# A nanobody against a DUF1902 domain protein

The target was a DUF1902 domain-containing protein from Micromonosporaceae: MSRAYRVIVTREDDAWLADVPDLPGTQTFARNLPSLDANVREAIALTEDLPEGAEVDLAISYEYRTGDA

The starting nanobody was: QVQLQESGGGLVQAGGSLRLSCAASGRTSKILTMGWFRQAPGKEREFVATIYARAGNTYYTDSVKGRFTISRDNAKNTVYLQMNSLKPDDTAVYYCAALLPGSGSPSDAGAYAYWGQGTQVTVSS

The site combined a target strand (Gln27 to Phe29), the loop preceding it, and a helix bearing Asn39, Glu42 and Leu46. Broadly, the binder's CDR3 met the loop and strand, CDR2 bridged strand and helix, and CDR1 touched the helix. Numbering is sequential along each chain, rather than following an antibody scheme.

All structures and binding changes here were computed, not measured. Each mutant was made from, and compared with, the best design so far, called the template. Replaced residues are always the binder's.

## Along the strand and helix

The first mutant combined Thr50 to Leu, Tyr52 to Leu and Ser105 to Ile. Thr50 had rested on target Phe29, Tyr52 had hydrogen-bonded to target Thr28 and the Phe29 backbone, and Ser105 had made a backbone bond to target Gln27. When introduced into this binder, the three impaired predicted binding. No reliable pose emerged, and no single replacement could be blamed.

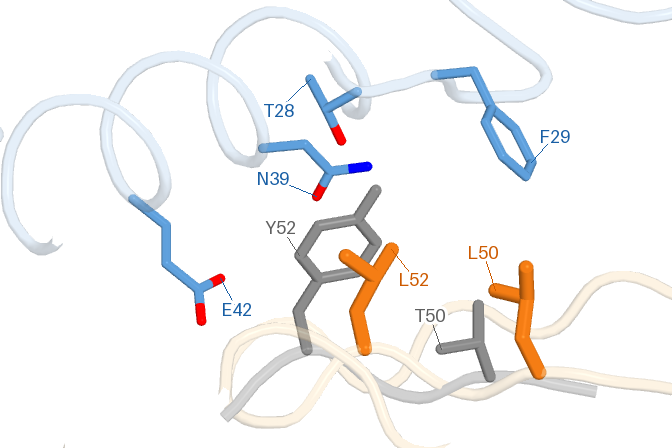
Tyr52 to Leu and Thr50 to Leu near target Thr28, Phe29, Asn39 and Glu42, with old side chains gray, new ones orange and target residues blue. Dashes in these pictures mark polar contacts in a single prediction; the discussion ignores those that don't recur across predictions.

Ser105 to Arg changed only the residue bonded to target Gln27. What it did, basically, was leave predicted binding as it was, so the template stayed. Arginine kept that bond, packed on target Leu17 and Gln27 and formed a salt bridge with target Glu12, while binder Tyr59 lost touch with target Arg31. Perhaps the gains merely offset the cost of ordering a long side chain.

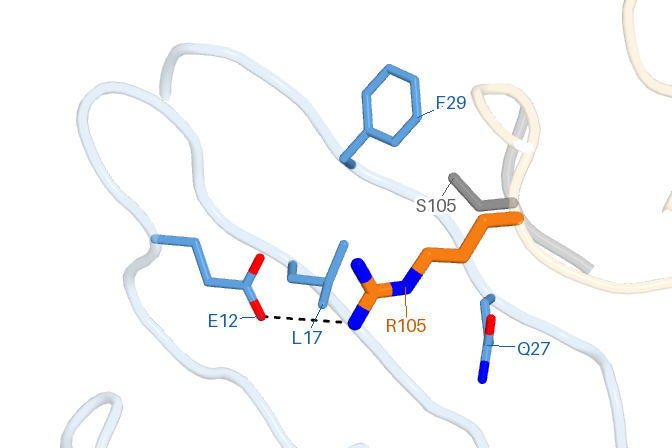
Ser105 to Arg with target Glu12, Leu17 and Gln27.

Tyr52 to Glu came with Pro101 to His. The tyrosine had spanned target Phe29 and Asn39, and the proline had lain on target Leu46 and Thr47. With this pair, predicted binding was down against the template. The complex could not be modelled confidently; a carboxylate near target Glu42 may have been unwelcome.

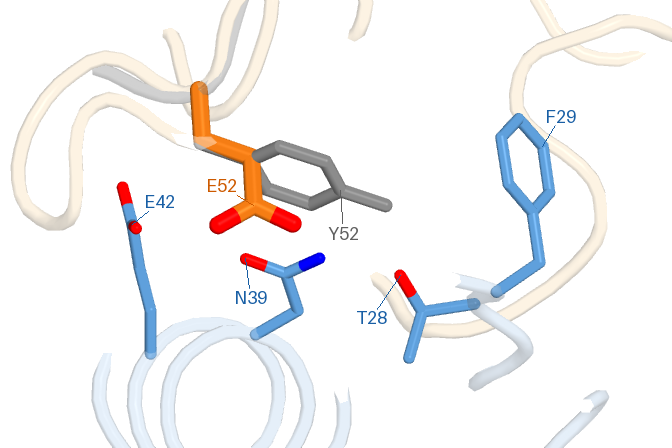
Tyr52 to Glu, overlaid on the template's pose, with target Phe29, Asn39 and Glu42.

Ile31 to Tyr enlarged a CDR1 residue that only grazed target Leu46. Once introduced, it impaired predicted binding. The pose became uncertain, which so marginal a contact did not explain.

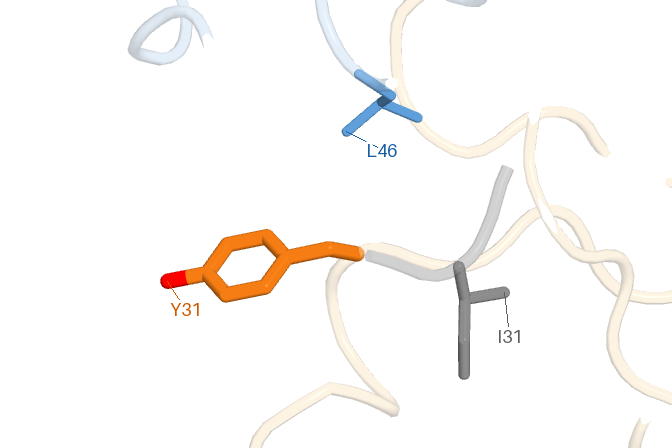
Ile31 to Tyr, overlaid on the template's pose, with target Leu46.

## CDR2 and the helix face

Arg54 to Trp replaced a residue that lay on target Glu42, Leu46 and Glu52 and formed a salt bridge with target Glu55. What this did was boost predicted binding greatly, and the mutant became the template. Tryptophan kept the backbone bond to target Glu42 and extended the packing to target Ala45 and Glu55. Although ringed by acids, this patch apparently rewarded a broad ring covering its nonpolar atoms more than an exposed ion pair.

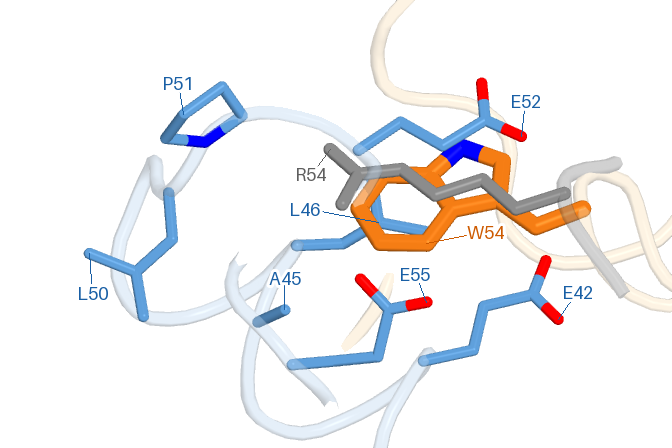
Arg54 to Trp with target Glu42, Ala45, Leu46, Glu52 and Glu55.

Tyr52 to His and Pro101 to Val altered the residues against target Phe29, Asn39 and Glu42, and against target Leu46 and Thr47, respectively. Predicted binding was far down on the template. There was no dependable pose; a smaller, polar ring or a less rigid CDR3 could have been responsible.

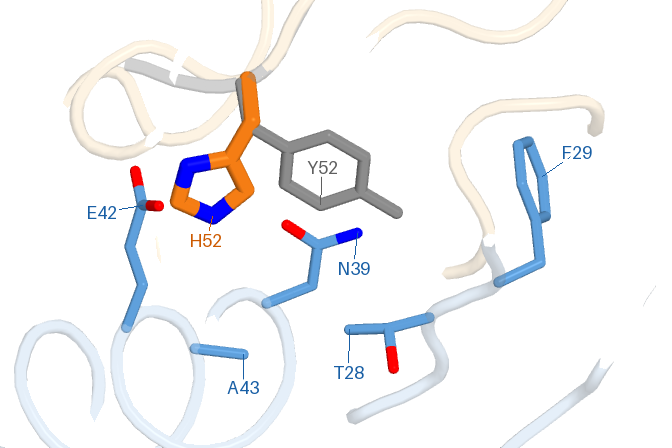
Tyr52 to His, overlaid on the template's pose, with target Phe29, Asn39 and Glu42.

Trp54 to Asn was paired with Asn57 to His. The tryptophan had covered the target helix around Leu46, and the asparagine had hydrogen-bonded to target Asn39 and the Ser35 backbone. Together they severely impaired predicted binding. The binder could not be placed reliably, plausibly because asparagine offered little of the ring's surface.

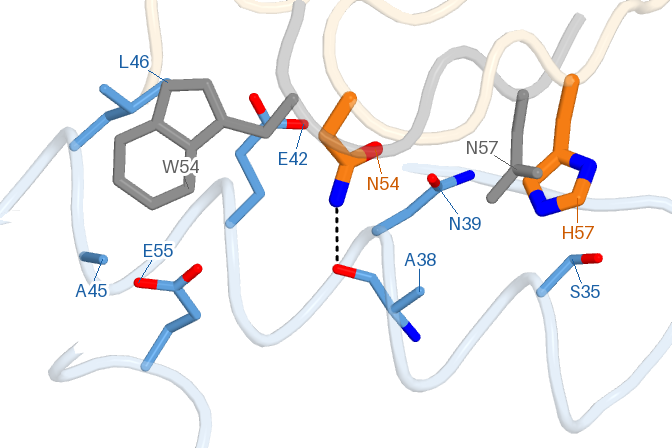
Trp54 to Asn and Asn57 to His with target Ser35, Asn39, Glu42 and Leu46.

Ala53 to Asn changed a residue whose backbone bonded to target Glu42. It basically left predicted binding unchanged and was not kept. The bond persisted, as a main-chain contact can, and binder Ser105 picked up some packing on target Gln27.

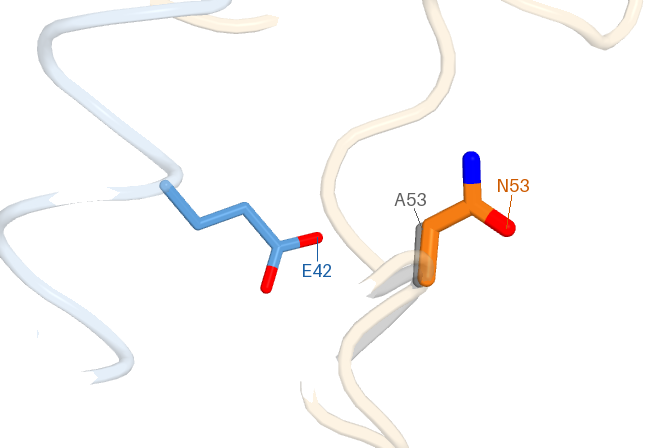
Ala53 to Asn with target Glu42.

## CDR2 and the tip of CDR3

Tyr52 to Gln and Asn57 to Ser changed two partners of target Asn39, and the accompanying Gly104 to Tyr changed a residue paired, backbone to backbone, with target Gly25. Against the template, predicted binding was sharply down. No convincing pose remained. Losing the ring at 52 or glycine's conformational freedom were both possible causes.

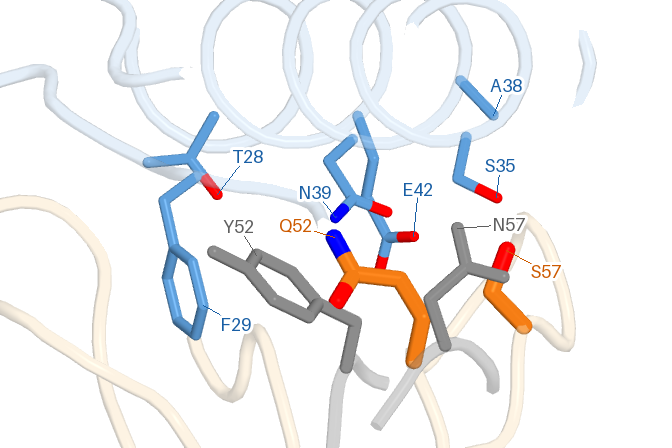
Tyr52 to Gln and Asn57 to Ser with target Phe29, Ser35, Asn39 and Glu42.

Ser103 to Phe altered the other backbone partner of target Gly25. In this binder, it impaired predicted binding. The bond survived and the ring found no new partner, so it may simply have left a hydrophobic group exposed.

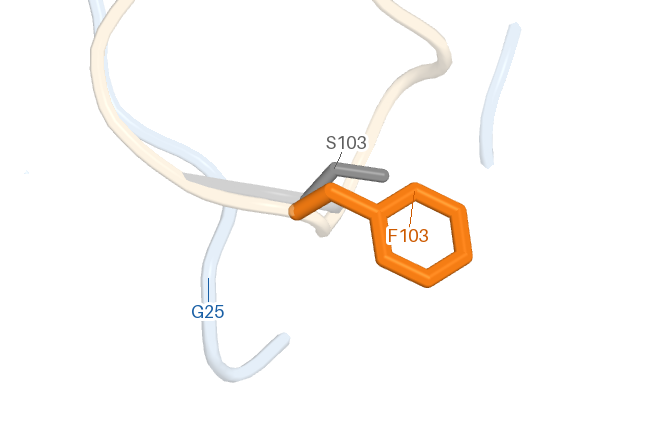
Ser103 to Phe with target Gly25.

Tyr52 to Phe, Gly102 to Ala and Ser105 to Ile came together. Tyr52 had hydrogen-bonded to the target's Phe29 backbone, Gly102 had brushed target Pro24 to Thr26 and Thr47, and Ser105 had bonded to target Gln27. Their effect was to boost predicted binding, and all three entered the template. Phe52 gave up the hydrogen bond but packed on target Thr28, Phe29, Asn39 and Glu42. Ile105 kept its backbone bond and added packing on target Thr28 and Phe29, while Ala102 remained peripheral. Better nonpolar cover of the strand was a likely reason, though no replacement was isolated.

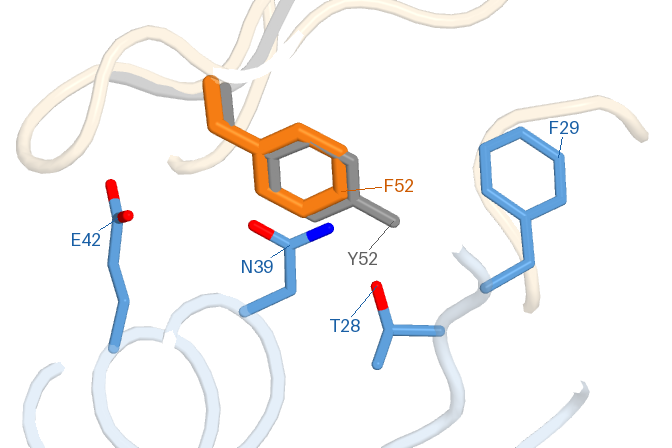
Tyr52 to Phe with target Thr28, Phe29, Asn39 and Glu42.

## The flanks of the interface

Trp54 to Lys, Tyr59 to Glu and Gly104 to Asn changed, respectively, the ring on the target helix, a ring on target Ala15 and Phe29 to Arg31, and a partner of target Gly25. Predicted binding was far below the template's. No pose was trustworthy. Charges complementary to the nearby target residues seemed a poor exchange for two aromatic surfaces, although position 104 may have contributed.

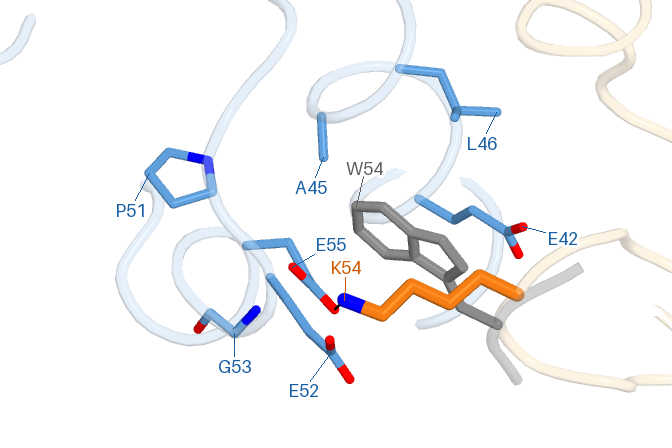
Trp54 to Lys with target Glu42, Leu46, Glu52 and Glu55.

Asn57 to Ile, Tyr59 to Trp and Ser103 to Arg replaced residues contacting target Ser35 and Asn39, Phe29 to Arg31, and Gly25, respectively. When introduced, they impaired predicted binding. Trp59 and Arg103 reproduced the old contacts, but Ile57 could only pack where asparagine had hydrogen-bonded, and binder Ile105 lost its bond to target Gln27. Those lost bonds may have accounted for the decline.

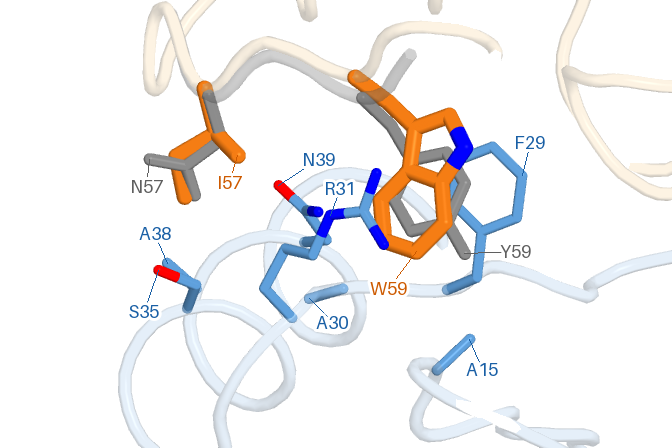
Tyr59 to Trp and Asn57 to Ile with target Phe29, Arg31, Ser35 and Asn39.

Ala53 to Leu and Trp54 to Arg changed neighbours whose backbones both bonded to target Glu42. What they did was reduce predicted binding greatly. Arg54 regained its salt bridge with target Glu55 but lacked the packing on target Ala45 and Pro51, consistent with the earlier preference for tryptophan. Leu53 lost its bond, and binder Tyr59 lost contact with target Ala30.

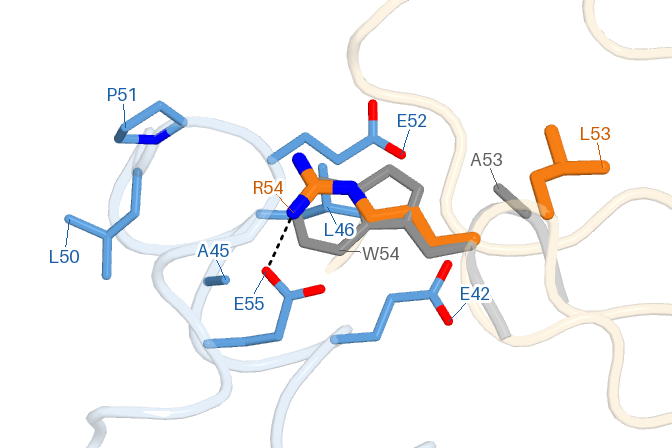
Trp54 to Arg and Ala53 to Leu with target Glu42, Ala45, Leu46 and Glu55.

Ala53 to Asn, at the backbone bond to target Glu42, was combined with Leu99 to Gln, a CDR3 position without steady target contact. Predicted binding was up on the template, and both were carried forward. Asn53 kept its bond and Gln99 stayed clear of the target, while bonds from binder Lys65 to target Asp14 and binder Ile105 to target Gln27 disappeared. The contacts did not explain the gain. Asn53 alone had been neutral in an earlier template, hinting at an indirect effect of Gln99 or of the combination.

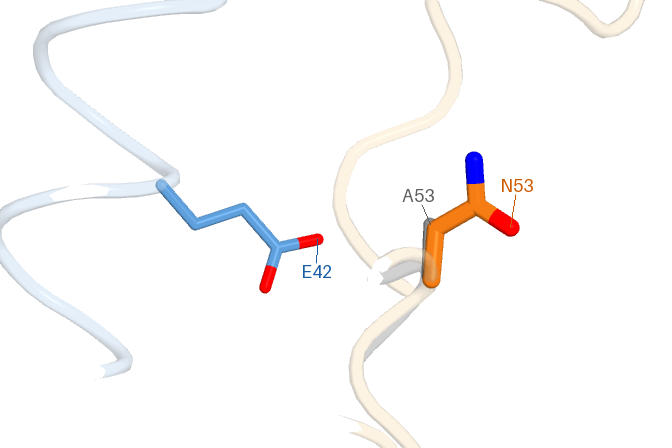
Ala53 to Asn with target Glu42.

## Around target Phe29 and Leu46

Ile31 to Ala, Phe52 to Asp and Ser103 to Asn affected a glancing contact with target Leu46, the ring between target Phe29 and Glu42, and a bond to target Gly25. In this binder, they badly impaired predicted binding. The pose was unresolved; as with glutamate earlier, an acid at 52 was a reasonable suspect.

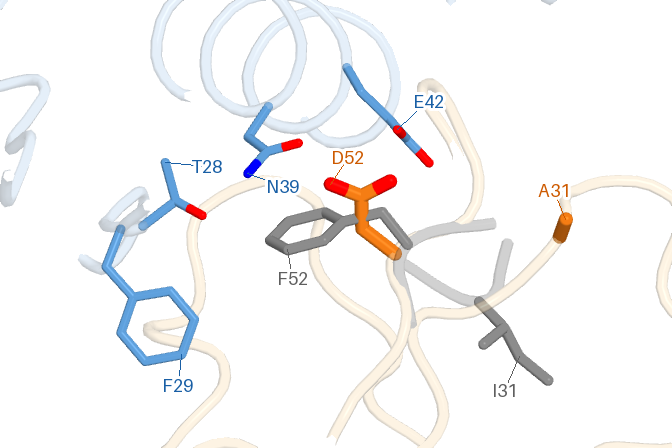
Phe52 to Asp and Ile31 to Ala, overlaid on the template's pose, with target Phe29, Asn39 and Glu42.

Thr50 to Val and Ile105 to Val changed two residues on target Phe29, alongside Ser103 to Gly opposite target Gly25. Their effect was to cut predicted binding sharply. Both valines still reached Phe29, Val105 traded target Thr28 for Gln27, and Gly103 kept its bond. Farther away, binder Lys65 regained its salt bridge with target Asp14, but binder Tyr59, Tyr60 and Asp62 lost their bonds to target Arg31. A looser CDR3 or a slight shift of the binder may have been the cause.

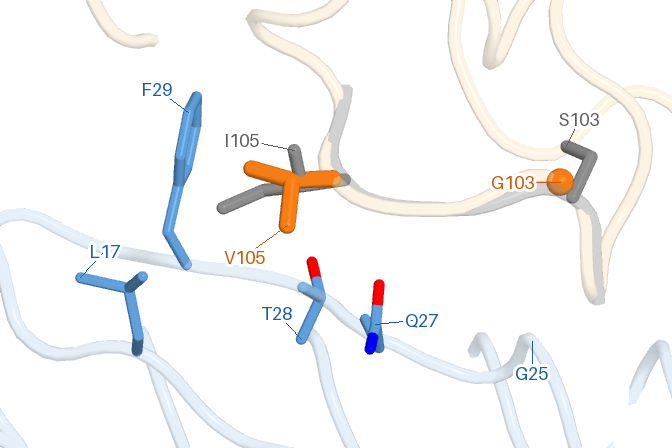
Ile105 to Val and Ser103 to Gly with target Gly25, Gln27, Thr28 and Phe29.

Leu32 to Glu was joined by Phe52 to Leu. The leucine had packed on target Glu42, Ala43 and Leu46, and the phenylalanine on target Phe29, Asn39 and Glu42. Predicted binding was far down against the template. No credible pose was found, perhaps because an acid now faced a largely nonpolar patch beside Glu42 while the ring at 52 was missing.

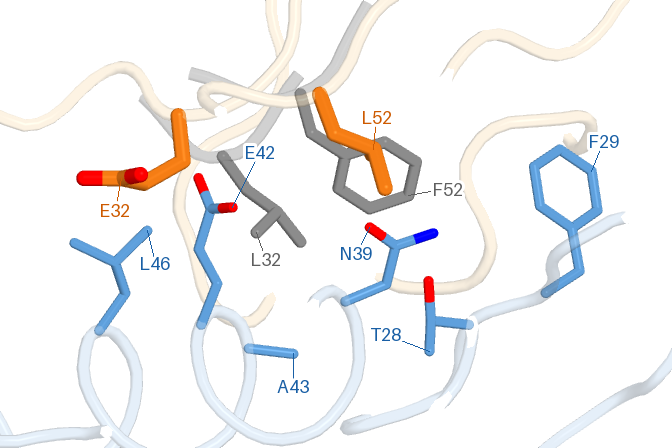
Phe52 to Leu and Leu32 to Glu, overlaid on the template's pose, with target Phe29, Glu42, Ala43 and Leu46.

## What the target wants

The best design carried Phe52, Asn53, Trp54, Gln99, Ala102 and Ile105. It had a confidently modelled interface and was predicted to bind far better than the starting nanobody.

Its sequence was: QVQLQESGGGLVQAGGSLRLSCAASGRTSKILTMGWFRQAPGKEREFVATIFNWAGNTYYTDSVKGRFTISRDNAKNTVYLQMNSLKPDDTAVYYCAAQLPASGIPSDAGAYAYWGQGTQVTVSS

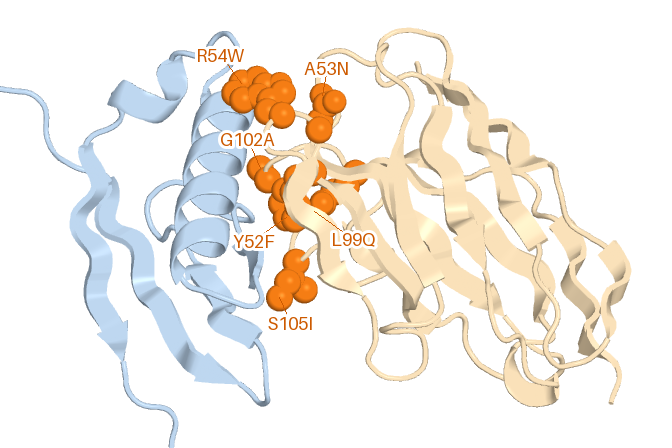
The whole final complex, with the target pale blue, the binder pale orange and side chains that differ from the start as orange spheres.

The predictions favored aromatic packing supported by backbone hydrogen bonds. The clearest preference was binder Trp54 over target Ala45, Leu46 and the surrounding glutamates. Binder position 52 seemed to need Phe or Tyr between target Phe29 and the helix, since every mutant lacking them fared worse, although each carried other replacements.

The best model also covered target Phe29 with binder Thr50, Tyr59 and Ile105 to Ser107, and target Leu46 with the nonpolar Leu32 and Pro101. Binder Asn57 supplied a polar partner for target Asn39, while the backbones of binder residues 53 to 55 held target Glu42, and those of Ser103 and Gly104 held target Gly25.

The predictions argued against bulky aromatics at binder 31 and 103 and, less directly, against acids at 32 and 52. They also discouraged trading ring surface for charge: even on this acidic target, a salt bridge did not by itself improve predicted binding.